# Reading the interface between a minibinder and an anti-sigma factor antagonist

The starting design is a 73-residue minibinder that lays its first and third helices against a mostly helical face of its target, an anti-sigma factor antagonist from Acidithiobacillus.

Target sequence: MSLDIQQEVCAGRLQIHLSGELDIYAAATLRESLQQIVSQHHEIEILLADVSEVDGAGLQVLVAAKNEALRQGVRLSLSDHSVAVVNALQLCRLDRFFGDPIVLTKEMP

Starting design: SFQLFFDMNRYIQEVIEEFKEVDPENQKKLDELKEKMEKLKKDYEEGKKSYDEAWDELAKILNEEFDLLKKMQ

In silico complex, binder last:
Amino acid sequence: MSLDIQQEVCAGRLQIHLSGELDIYAAATLRESLQQIVSQHHEIEILLADVSEVDGAGLQVLVAAKNEALRQGVRLSLSDHSVAVVNALQLCRLDRFFGDPIVLTKEMP
Amino acid sequence: SFQLFFDMNRYIQEVIEEFKEVDPENQKKLDELKEKMEKLKKDYEEGKKSYDEAWDELAKILNEEFDLLKKMQ
């Protein structure tokens, strides 16, 4: 169990730093945190540079957070994608769902 | 709504199907996951499963699909 979640307000938006394994073992805690955060903030950025592993349950949580943000009119974006996150999104063809820029060596489909 | 997650799962299954010629064991696993997903969708739409129950079951299905994708690369 090794997902760390750090929050910081920067330039009027909430930044959430995720570090470690974004997986089924972390999913429940992250889901609860993101549900509260989306209900409390207008603009949210999830920073993924330190995410070392991602599984399907982790992706489900990110999709859920984005969907809830859209429903509530909250801006939620993903940034600083690690290789693990990019590989996971591209493997599942979910990179376009989030609509965020990905700074990587592989072209987006 | 929960439909987005069913759509997400469908996209992942389509990606896996692009690799289905790899071997019969992986195809059998994919067929099992498709059946699980269709049953889950039906049960949720009919009110037989709560949002949280469907969430948990889908998370497990997505993990199995993700593992299959990794194995097939």

Along the binder's third helix, W55 lies against target R31, Q60, V61 and A64, N63 hydrogen-bonds to target D55, and F66 settles near target L59, A88 and L91. The first helix reaches target C92, R93 and L94, while the opening loop rests around target V63. All structures and shifts in binding here come from computation, not experiment.

1. The first candidate combines E18Q, A59H and Q73F. Binder E18 forms a salt bridge with target R93, A59 sits against target A57, and Q73 touches target L91. Together, the changes make predicted binding far worse. No reliable pose emerges. Histidine may be too bulky for alanine's place, but its effect cannot be separated from the others.

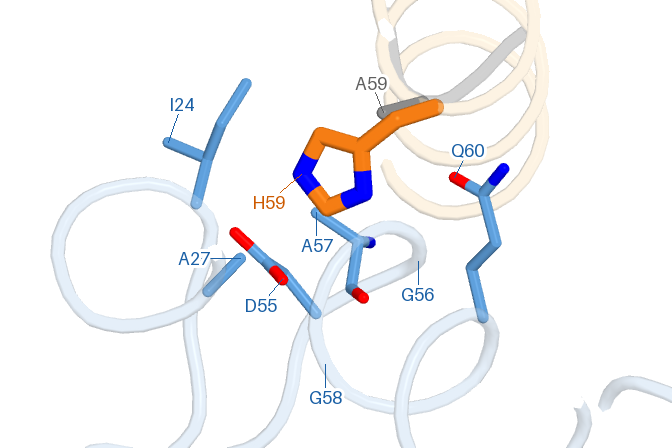
A59H laid onto the earlier pose near target I24, A57 and Q60, with the old side chain gray, the new one orange and target residues blue. Each close-up shows one of several predicted models, with close polar atoms joined by dashes; some don't hold up in repeat predictions, and the text doesn't count them.

2. D52Q replaces a third-helix aspartate that pairs with target R31. This variant is expected to lose affinity. The glutamine only grazes target A28 and the salt bridge is gone, suggesting that the negative charge matters here.

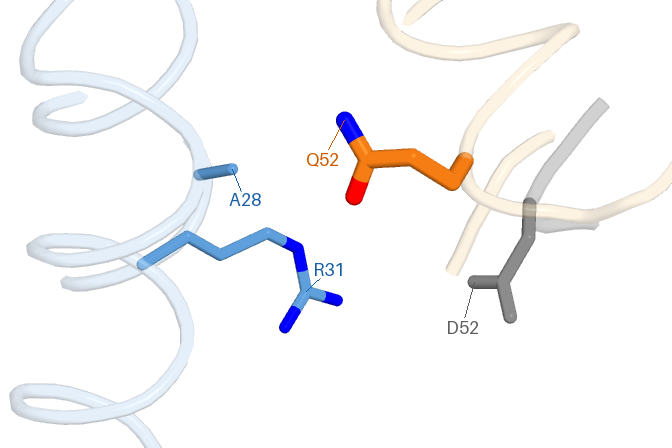
D52Q beside target A28 and R31.

3. L62Q changes a third-helix leucine resting on target G56 and Q60. Swap it in and the binder ends up weaker in the prediction. Glutamine keeps only the contact with target Q60, and nearby contacts rearrange. Losing nonpolar cover over target G56 may contribute.

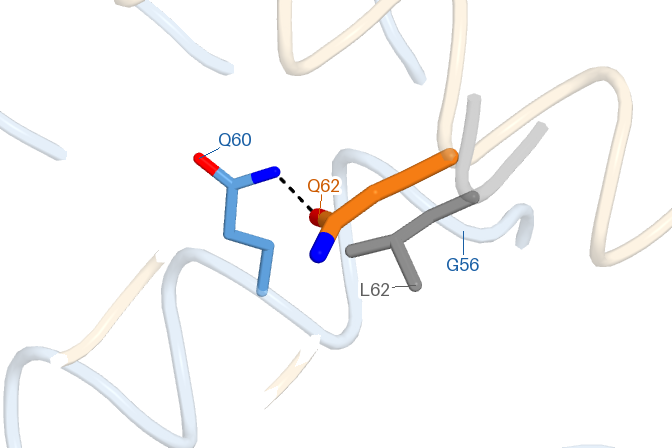
L62Q beside target G56 and Q60.

4. Next come E18Q, L69G and K70I. Binder E18 pairs with target R93, L69 covers target L91 and C92, and K70 brushes that same L91. The trio makes modelled binding worse. Binder Q18 hydrogen-bonds to target R93 and I70 leans on target L91, but G69 hardly reaches the target and Q73 loses its contact. Glycine removes packing and tends to loosen helices, though the missing salt bridge could also matter.

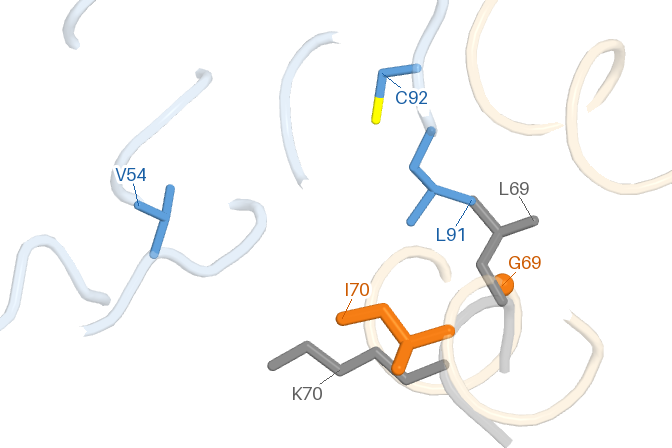
L69G and K70I near target V54, L91 and C92.

5. L4Y, V15D and E18Q alter the opening loop and first helix. Binder L4 touches target V63, N67 and F97, while V15 and E18 meet target R93. The variant is predicted to lose affinity. Tyrosine trades target N67 for L94. Binder D15 and E14 now form salt bridges with target R93, which Q18 scarcely reaches. The new pairs apparently fail to offset other losses, such as binder M8 leaving target V63.

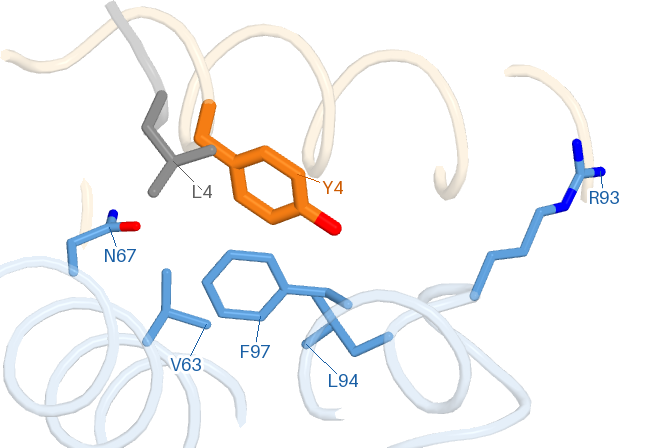
L4Y among target V63, N67, L94 and F97.

6. E18D shortens the acidic side chain paired with target R93. With this swap, the binder is expected to bind much like the best design so far. Aspartate keeps the salt bridge, probably because the flexible arginine accommodates either length. The change is not kept.

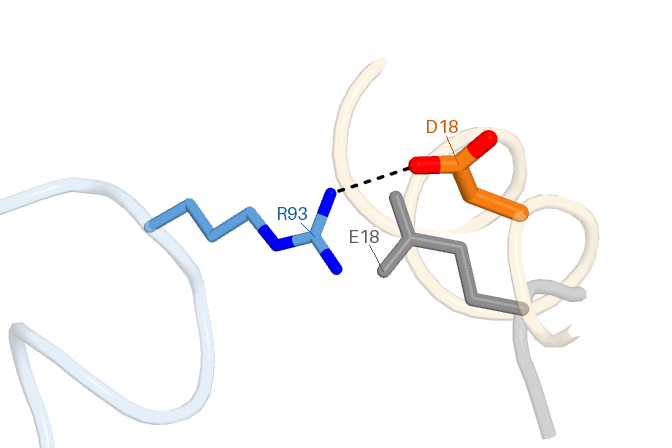
E18D beside target R93.

7. This candidate joins V15L, E18D and F66N. Binder V15 and E18 contact target R93, and F66 nestles among target D55, G56, L59, A88, L91 and C92. The changes make computed binding far worse. There is no dependable pose to inspect. Since E18D alone is tolerated, suspicion falls on losing the well-surrounded aromatic ring, although V15L may contribute.

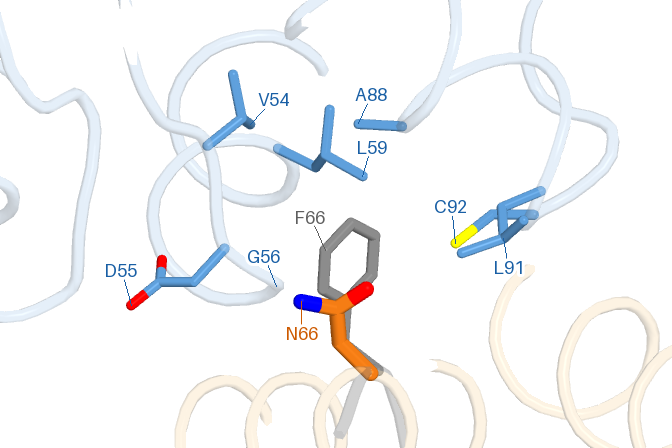
F66N laid onto the earlier pose among target G56, L59, A88, L91 and C92.

8. L62E, L69A and Q73Y arrive together. Binder L62 covers target G56 and Q60, L69 meets target L91 and C92, and Q73 touches target L91. The variant is predicted to roughly match the affinity of the best design so far, and is not kept. Glutamate retains target Q60, and alanine and tyrosine both touch target L91. Binder F2 gains target R31, L34 and Q35, which may compensate for thinner packing elsewhere.

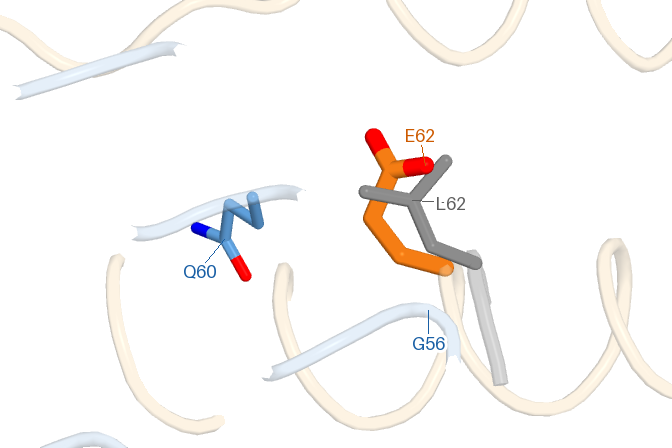
L62E beside target G56 and Q60.

9. K70I alone replaces the lysine that skims target L91. Swap it in and modelled binding ends up about the same, so lysine stays. Binder Y51 picks up target R31, but isoleucine still only skims the target, suggesting a peripheral position.

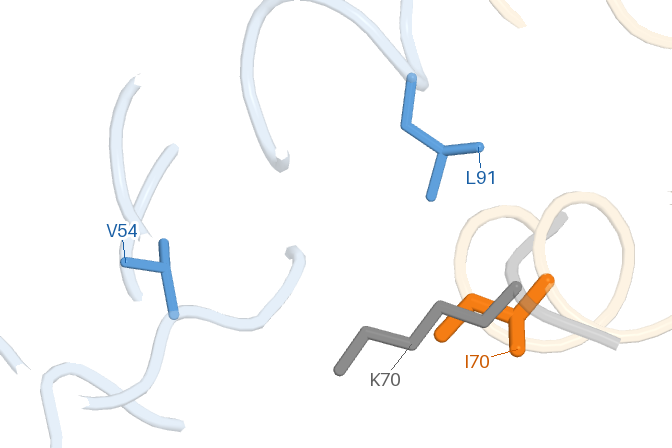
K70I near target V54 and L91.

10. N63D changes the asparagine that hydrogen-bonds to target D55 and the backbone of target G56 and A57. It makes predicted binding worse. The backbone bonds survive, but a negative charge now sits beside target D55, so repulsion is the likely cost.

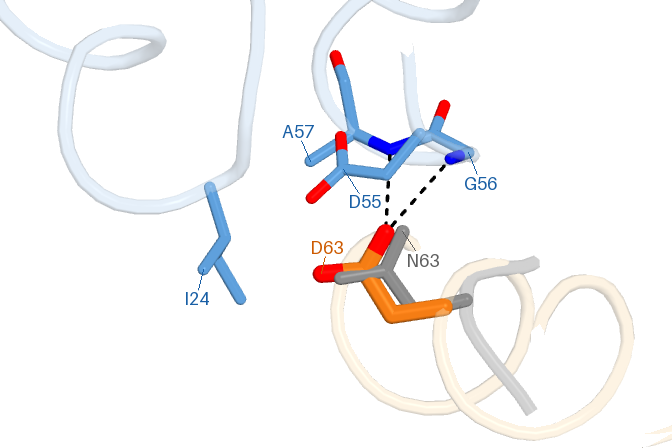
N63D beside target D55, G56 and A57.

11. F66R replaces the ring lodged between target G56, L59, A88, L91 and their neighbors. This variant is expected to lose a great deal of affinity. No trustworthy pose results, but a charged side chain is probably a poor fit for this largely nonpolar hollow.

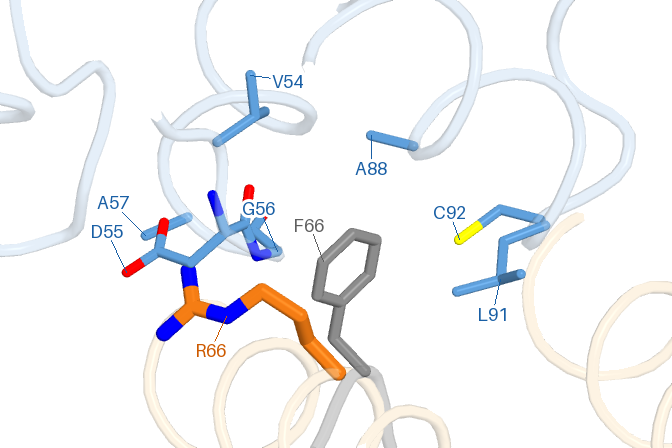
F66R laid onto the earlier pose near target D55, A88, L91 and C92.

12. A59V enlarges the alanine that touches target A57 and makes a backbone hydrogen bond with target Q60. With valine in place, the binder ends up weaker by computation. Valine touches target I24, A57 and Q60, but the hydrogen bond disappears. Its branched side chain may hold the helix slightly away, despite the added contacts.

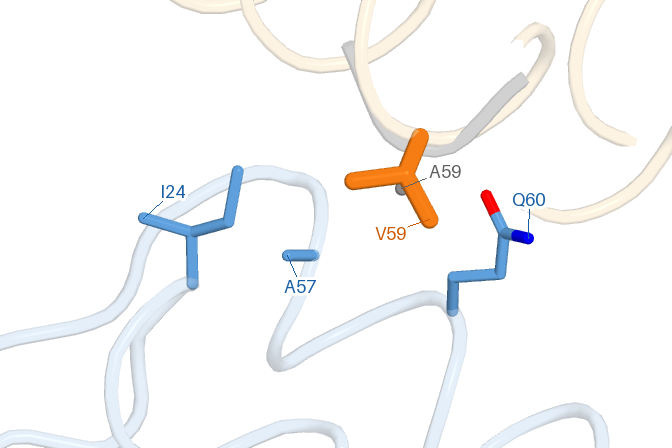
A59V beside target I24, A57 and Q60.

13. W55F trims the aromatic side chain lying on target R31, Q60, V61 and A64. It makes predicted binding far better, and this becomes the best design so far. Phenylalanine keeps the same partners. Binder E14 and D56 gain salt bridges to target R93 and R31 respectively, and binder Y11 reaches target C92, while some other packing is lost. The smaller ring may let the binder seat better, though its own contacts do not explain the gain.

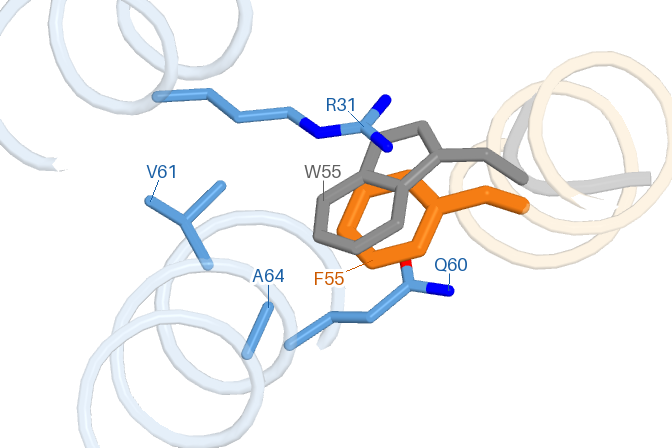
W55F among target R31, Q60, V61 and A64.

14. On that new background come F55W, L58E and L62W. Binder F55 occupies the patch around target V61, L58 grazes target Q60, and L62 covers target G56 and Q60. The variant is predicted to gain affinity, and all three changes carry forward. Binder W55 and E58 both hydrogen-bond to target Q60, while W62 extends to target L59 and V63. The pose shifts, bringing binder F2 onto target R31, L34 and Q35. Broader packing and new hydrogen bonds plausibly cooperate, but this candidate cannot apportion the credit.

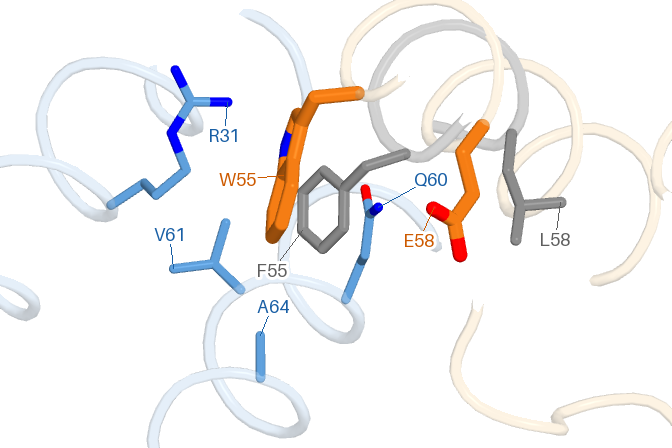
F55W and L58E near target R31, Q60, V61 and A64.

15. W62L restores leucine where tryptophan spans target G56, L59, Q60 and V63. Swap it in and the binder is expected to end up weaker. Leucine touches only target Q60, and binder W55 loses its hydrogen bond to that residue. Binder M8 moves onto the vacated surface, apparently without replacing what the broad ring supplies.

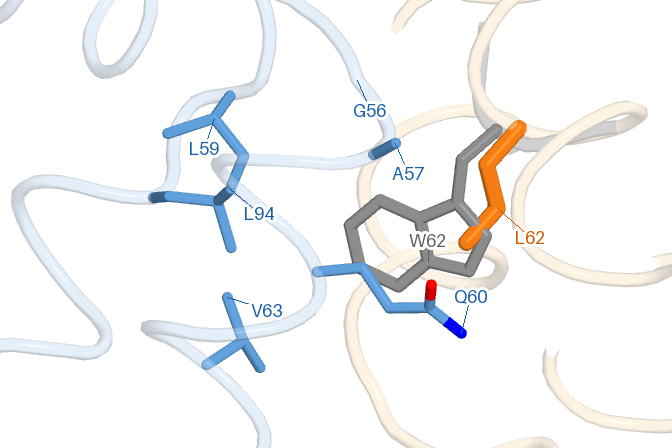
W62L among target G56, L59, Q60 and V63.

16. W55T, E58H and N63K all alter the third helix. Binder W55 and E58 hold target Q60, and N63 bonds to target D55, G56 and A57. The changes make modelled binding far worse. Threonine and histidine still make hydrogen bonds with target Q60, but the aromatic packing is gone, and lysine merely rests on target I24 and A57. The pose shifts and binder F2 loses its patch. Several losses probably add up.

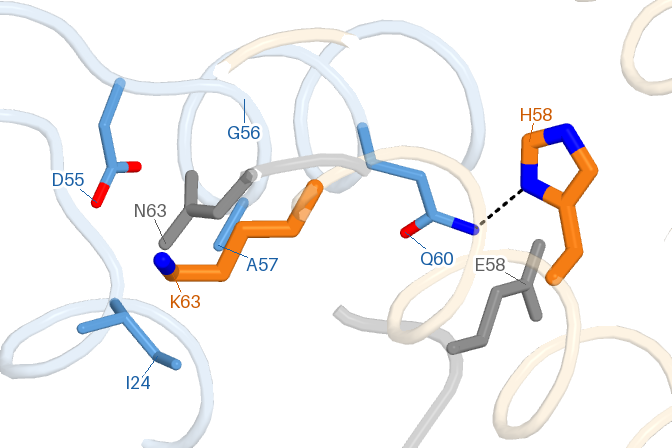
N63K and E58H near target I24, D55, A57 and Q60.

17. This candidate carries S1Y, E18W and W55E. Binder S1 brushes target Q35 and E68, E18 pairs with target R93, and W55 covers target R31, Q60, V61 and A64. The variant is predicted to lose affinity sharply. Tyrosine stays marginal, and W18 leans on target R93 with no salt bridge. Binder E55 pairs with target R31, but binder D52 loses that pairing. Uncovering target V61 and A64 is a likely cost, though it is not tested alone.

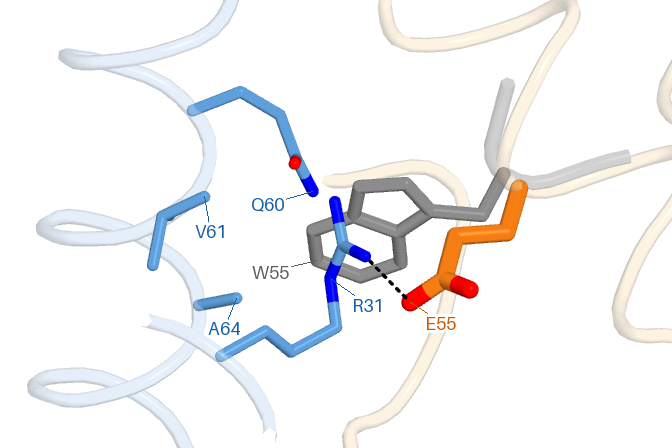
W55E among target R31, Q60, V61 and A64.

18. Next are Q13E, E14K and E58L. Binder Q13 has no steady partner, E14 grazes target R93 and R96, and E58 hydrogen-bonds to target Q60. Swap these in and the binder ends up far weaker in the prediction. Neither E13 nor K14 holds the target, leucine touches target Q60 without bonding, and binder F2 leaves its patch. The lost hydrogen bond may be responsible, as may a positive charge near the target's arginines.

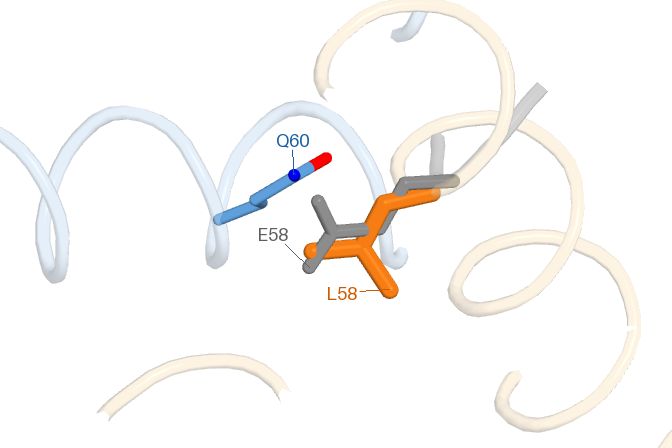
E58L beside target Q60.

19. W62M puts a flexible side chain where the ring covers target G56, L59, Q60 and V63. It makes computed binding worse. Methionine keeps target G56 and Q60 but misses the other two, and binder F6 loses target V63 and F97. As with leucine, being nonpolar seems insufficient to match tryptophan's reach.

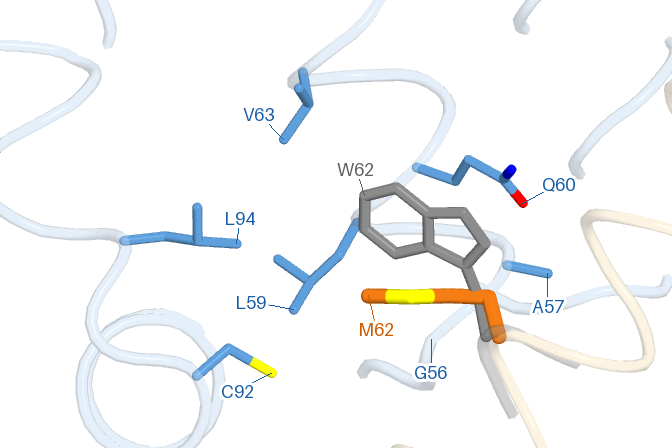
W62M among target G56, L59, Q60 and V63.

The best design overall is candidate 14, predicted to bind far better than the start. Because position 55 returns to tryptophan, it differs from the start only by L58E and L62W.

Final design: SFQLFFDMNRYIQEVIEEFKEVDPENQKKLDELKEKMEKLKKDYEEGKKSYDEAWDEEAKIWNEEFDLLKKMQ

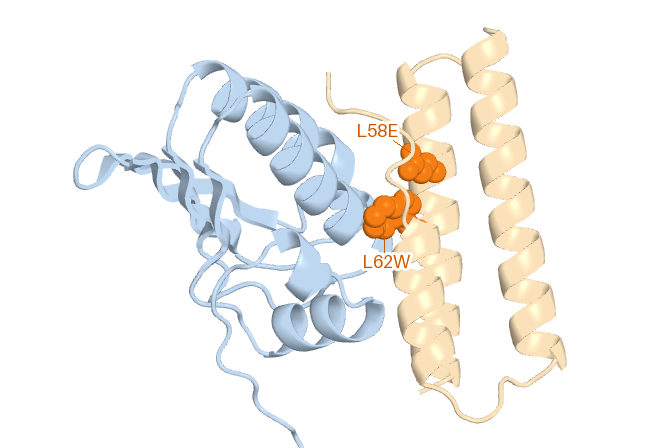
The final complex, with the target pale blue, the binder pale orange and the side chains changed by L58E and L62W as orange spheres.

What does this target want from a binder? The predictions favor a third helix with aromatic side chains at 55, 62 and 66. Phenylalanine suits 66, and in the final setting tryptophan at 62 beats leucine and methionine, probably by reaching target L59 and V63. At 55, phenylalanine is much preferred on the starting background, while the final design uses tryptophan; the two are never compared alongside E58 and W62.

Between those rings, the predictions favor a small alanine at binder position 59, a neutral hydrogen-bonding asparagine at 63, and an acid at 52 facing target R31. Glutamate at 58, bonding to target Q60, also looks useful, although it is only tested in combinations. Either acid serves at binder position 18, and 70 tolerates isoleucine. The changes to avoid are arginine at 66, negative charge at 63, extra bulk at 59, loss of the charge at 52 and, probably, trading the ring at 55 for a small or charged side chain.